# Side chains at the interface of a minibinder and a DUF1819 protein

A phenylalanine stands out from one helix of the target, a DUF1819 family protein from Bacteroidota. It belongs to a largely helical site where aliphatic side chains mingle with charged and polar ones. The binder is a 69-residue miniprotein with four helices.

Target sequence: MLPEMSELARAGLEQGMAGIDKSSVVKGQRSKTISTQFREIKLRIDTLTGDQLEILANGDMVSQRQIALLSVCKAYAFIRDFVVEAVREKAIVFDYQLTEGEYVSFFRRKSQAHPELENLTENTAKKVRQVTFKFLEQTGLIDNVKSRKIIPQLVDEKVARAVVGDDPEWLKIYLMPDMELVNRAS

Starting binder sequence: HESKEELIAKAALAAAKLGGMDPEKLEKLEEMFVEISKAESEEEAVELFEKYKEKHPKLFEEFEELVLN

The structures and binding effects described here all come from computation, and none has been measured. Each trial makes one mutation in the current lead, the best binder up to that point.

## 1. S37F

S37, on binder helix 2, has no lasting contact with the target. Predicted binding under S37F is greatly improved, and the mutation is carried forward. The new ring rests against target F38, and elsewhere binder K10 gains a hydrogen bond to target N58. Phenylalanine probably covers nonpolar surface that serine cannot reach.

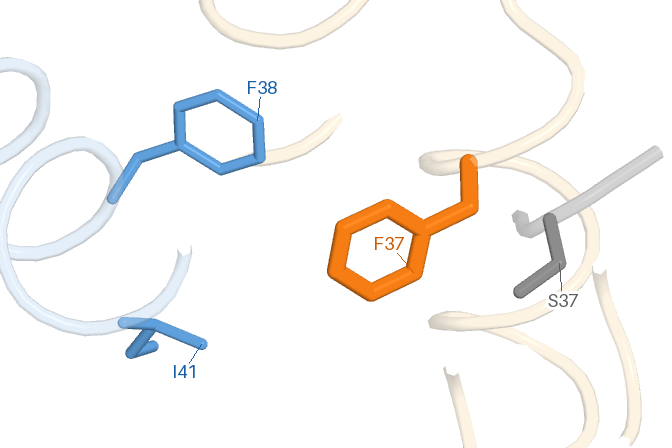
S37F beside target F38 and I41, with the old side chain gray, the new one orange and target residues blue. Only one of the repeated predictions is pictured each time, with dashes for its possible hydrogen bonds; some don't hold up in repeat predictions, and the text doesn't count them.

## 2. K10W

K10, on helix 1, touches target A57 and hydrogen-bonds to N58. Computed binding after K10W is far worse than that of the current lead. Tryptophan keeps the A57 contact but loses the hydrogen bond, suggesting that a flexible chain with a polar tip suits this spot better than a broad ring.

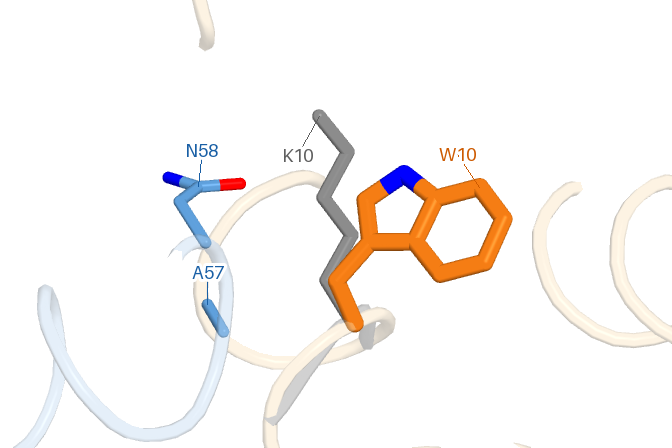
K10W with target A57 and N58.

## 3. E50M

E50, on helix 3, lies against target I34. By prediction, E50M makes little difference to binding, so glutamate stays. Methionine meets the same isoleucine, and its more hydrophobic character apparently adds nothing useful.

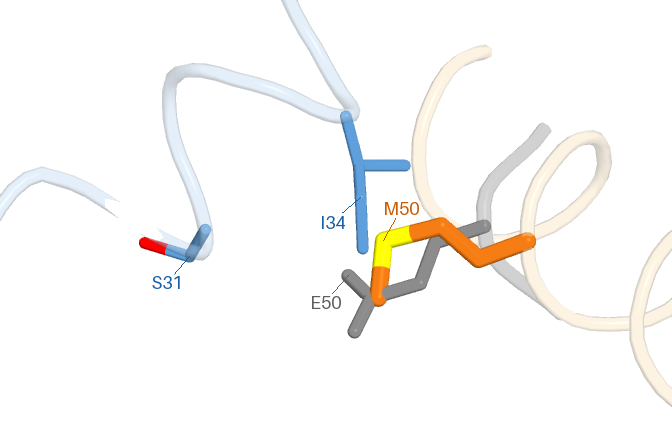
E50M near target S31 and I34.

## 4. F37Y

Binder F37 leans on target F38. As long as F37Y is included, the binder is expected to underperform the current lead. Tyrosine still meets F38, but helix 1 contacts shift toward target I45 and Q64 at the expense of some with L53, E54 and A57. The added hydroxyl may be hard to accommodate in nonpolar surroundings.

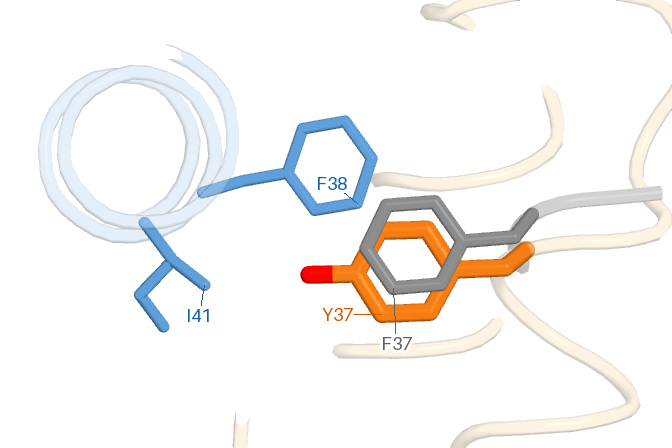
F37Y with target F38 and I41.

## 5. A14M

A14, on helix 1, sits against target L56. With A14M in place, the target is predicted to be engaged far less well than by the current lead. Methionine reaches Q64 as well as L56, and contacts form elsewhere with target I45 and F38, but binder L7 loses E54 while A11 loses L53 and A57. The longer side chain probably wedges a close-fitting helix out of position.

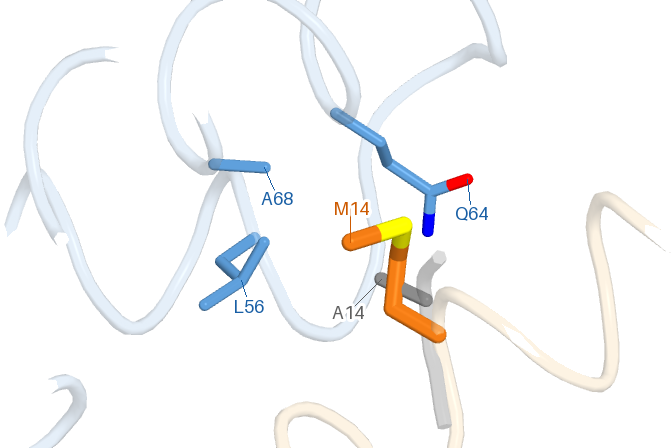
A14M among target L56, Q64 and A68.

## 6. L7N

L7, on helix 1, contacts target L53, E54 and A57. With L7N, the binder ranks below the current lead in predicted binding. Asparagine hydrogen-bonds to target E54 and N58 but leaves L53, while binder E2 and K10 lose their own bonds to N58. The exchange of polar partners seems not to repay the lost hydrophobic contact.

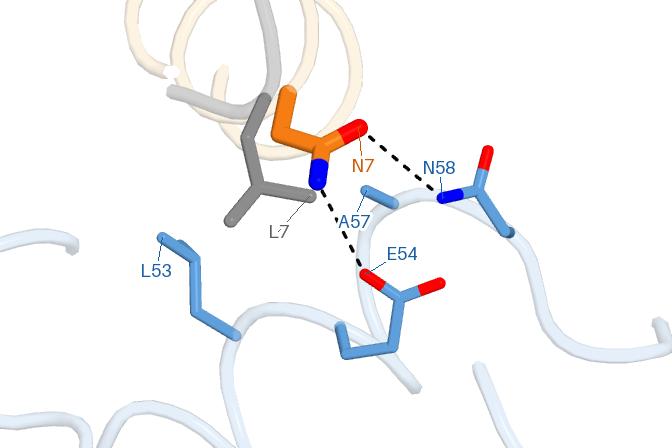
L7N with target L53, E54, A57 and N58.

## 7. K17R

K17, on helix 1, only grazes target Q64. Modelled binding under K17R is essentially preserved, and lysine is retained. Arginine makes the same marginal contact, as befits a swap between long, positively charged side chains.

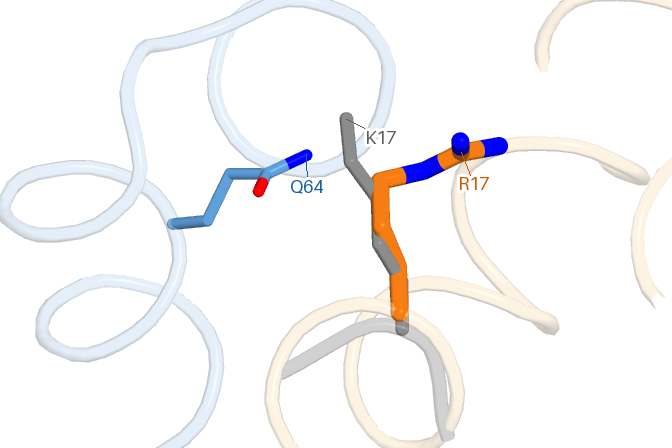
K17R beside target Q64.

## 8. L68H

L68, on helix 4, rests on target Q37 and E40. Predicted binding after L68H is worse than that of the current lead. Histidine merely brushes E40, and the backbone of binder V67 loses its hydrogen bond to target R44. Leucine likely helps seat the end of this helix.

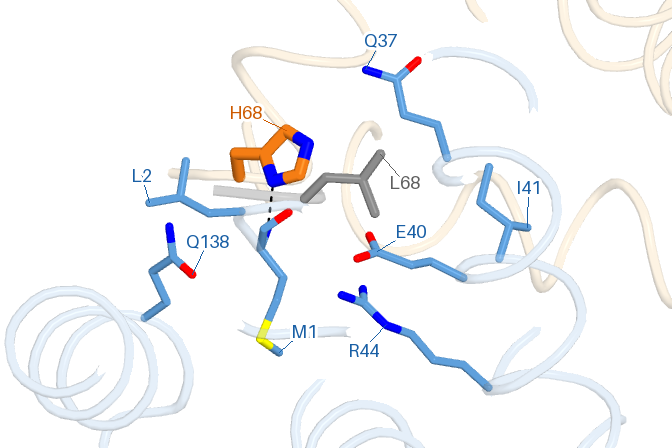
L68H amid target residues including Q37, E40, I41 and R44.

## 9. E42W

E42, on helix 3, forms a salt bridge with target R39. In the computed comparison, E42W is a large loss for binding. Tryptophan spreads over target S35, F38 and R39, while binder V46 loses F38 and F49 loses Q37. The salt bridge also disappears, but the likelier problem is a bulky ring displacing its neighbours.

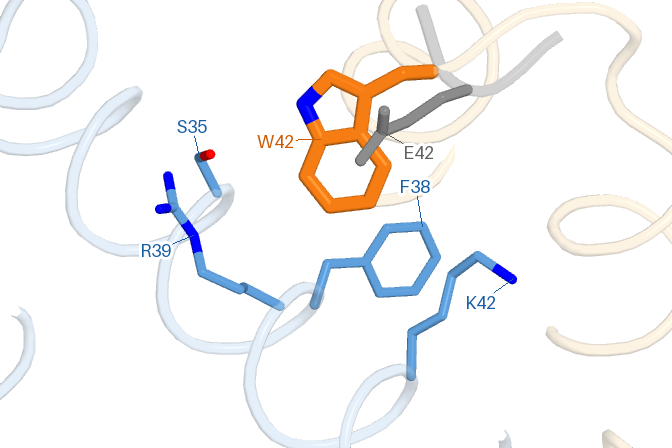
E42W with target S35, F38, R39 and K42.

## 10. L18N

L18, on helix 1, touches target M61, Q64 and R65. With L18N included, the binder is expected to track the current lead closely, and leucine stays. Asparagine keeps M61 and hydrogen-bonds to Q64, which may offset the loss of R65. This partly polar patch appears to accept either chemistry.

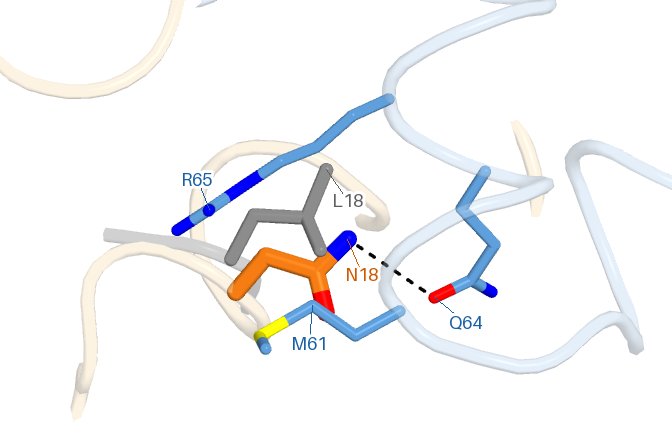
L18N among target M61, Q64 and R65.

## 11. K53Q

K53, on helix 3, hydrogen-bonds to target Q37. With K53Q in place, the target is predicted to be engaged about as well as by the current lead, which is unchanged. Glutamine preserves the bond and adds contact with target I34, so the positive charge seems dispensable.

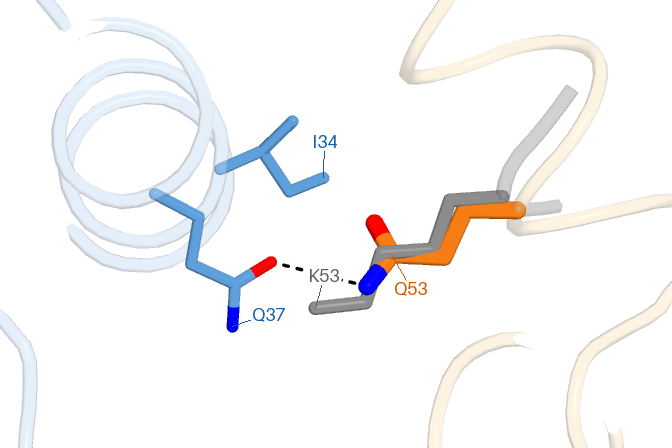
K53Q with target I34 and Q37.

## 12. F33H

F33, on helix 2, makes only glancing contact with target I41. With F33H, the binder falls below the current lead in computed binding. Histidine has no persistent target partner, but so small a change in contact hardly explains the result. Phenylalanine may instead support the binder's own fold.

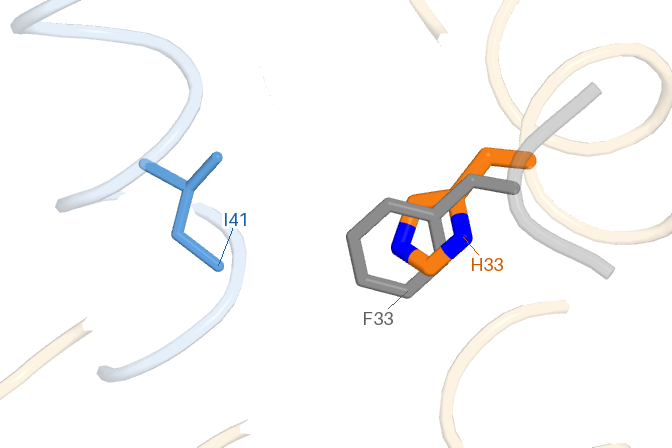
F33H near target I41.

## 13. I8K

I8, on helix 1, lightly touches target I45 and L53. Predicted binding under I8K is improved, and this variant becomes the current lead. Lysine settles against target I45, as do binder A11 and F37, although helix 1 gives up some contacts with L53 and A57. Its long hydrocarbon stem plausibly covers I45 while bringing a positive charge near target D46.

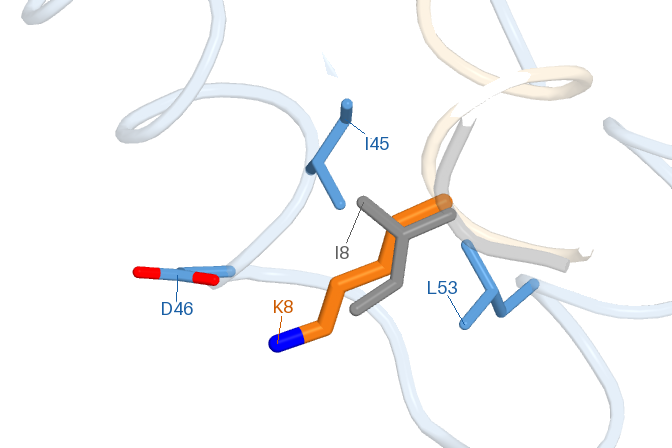
I8K with target I45, D46 and L53.

## 14. F49Y

F49, on helix 3, lies against target Q37 and F38. Modelled binding after F49Y is on par with that of the current lead, so phenylalanine remains. Tyrosine keeps both contacts. Unlike binder position 37, this location seems to have room for a hydroxyl.

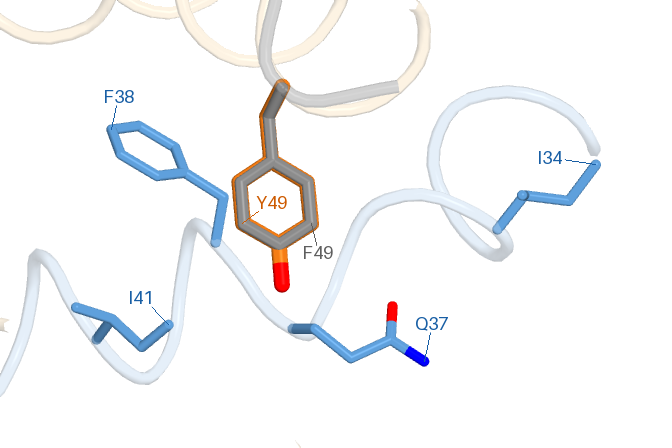
F49Y among target I34, Q37, F38 and I41.

## 15. E65L

E65, on helix 4, has no consistent target partner. As predicted here, E65L is neutral for binding, and it is not adopted. Leucine finds no partner either, so its nonpolar surface presumably has nothing to cover.

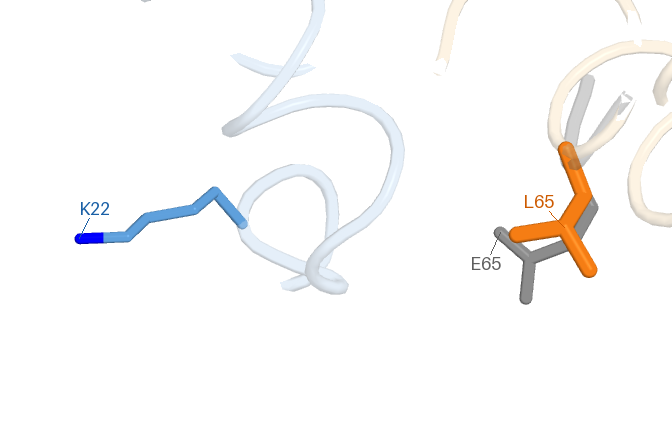
E65L with target K22.

## 16. K17T

Binder K17 still just skims target Q64. As long as K17T is included, the binder is expected to fall far short of the current lead. Threonine makes no sustained contact, binder L18 loses target M61 and Q64, and binder A11 loses I45. Since arginine is tolerated, the trouble may be threonine's short, beta-branched side chain, which suits a helix poorly.

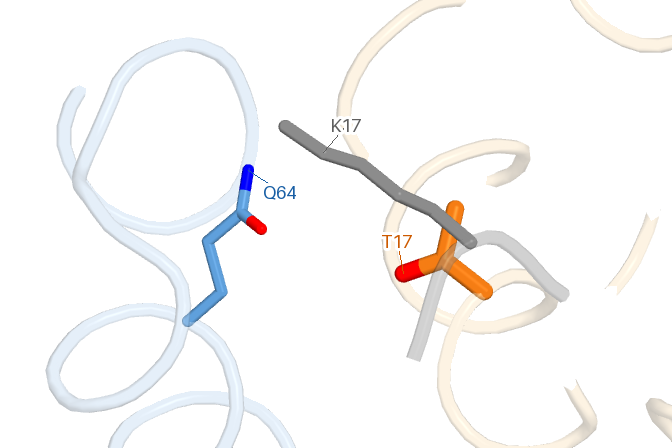
K17T beside target Q64.

## 17. A15M

A15, on helix 1, makes no regular contact with the target. With A15M in place, the target is predicted to be engaged better than by the current lead, and the mutation is kept. Methionine reaches target I45, while binder L7, K8 and K17 gain contacts with A57, L53 and M61, respectively. The flexible chain probably fills vacant space, where at position 14 it seems to crowd the fit.

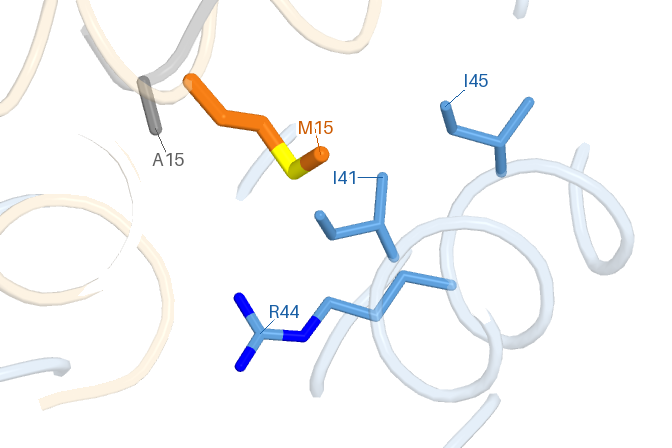
A15M with target I41, R44 and I45.

## 18. E42F

Binder E42 now lies along target R39 as well as forming a salt bridge with it. With E42F, the binder ranks alongside the current lead in predicted binding, and glutamate stays. Phenylalanine contacts target F38, R39 and K42, while binder V46 loses R39. This ring may repay the lost salt bridge with less crowding than tryptophan, although the two are tested in different backgrounds.

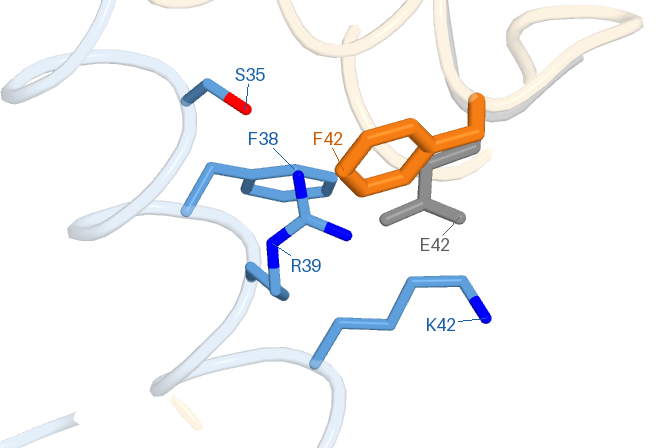
E42F with target S35, F38, R39 and K42.

## What the target favors

The best design overall is I8K+A15M+S37F. Its predicted binding is far better than that of the start, and its interface is modelled with confidence.

Final binder sequence: HESKEELKAKAALAMAKLGGMDPEKLEKLEEMFVEIFKAESEEEAVELFEKYKEKHPKLFEEFEELVLN

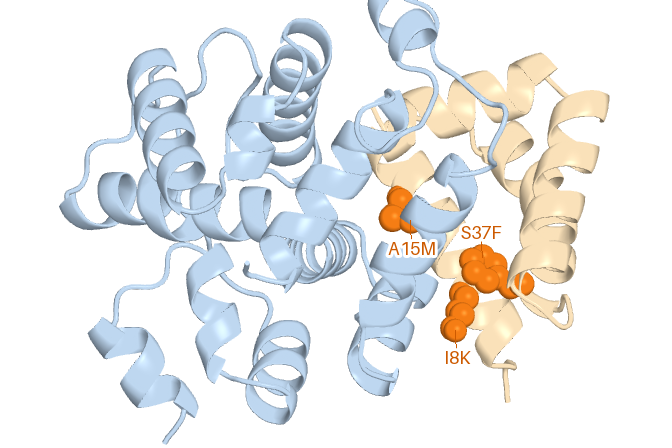
The final complex, with the target pale blue, the binder pale orange and the side chains of I8K+A15M+S37F as orange spheres.

The predictions favor nonpolar coverage of target F38, I41 and I45. Phenylalanine at binder position 37 spans F38 and I45, methionine at 15 adds to I45, and an aromatic ring at 49 covers Q37, F38 and I41. Lysine at 8 touches I45 and, in the final model, forms a salt bridge with target D46.

Around this centre, the favored binder has leucine at 7 and 68, phenylalanine at 33, a small residue at 14, lysine at 10 to bond with target N58, and a long basic side chain at 17. Positions 18, 50, 53 and 65 tolerate the alternatives tried, and 42 accepts glutamate or phenylalanine.

The predictions disfavor tryptophan at 10 or 42, methionine at 14, threonine at 17, and more polar replacements at 7, 33, 37 and 68. Added bulk appears to help where it reaches uncovered hydrophobic surface, and to hurt where it disturbs an existing fit.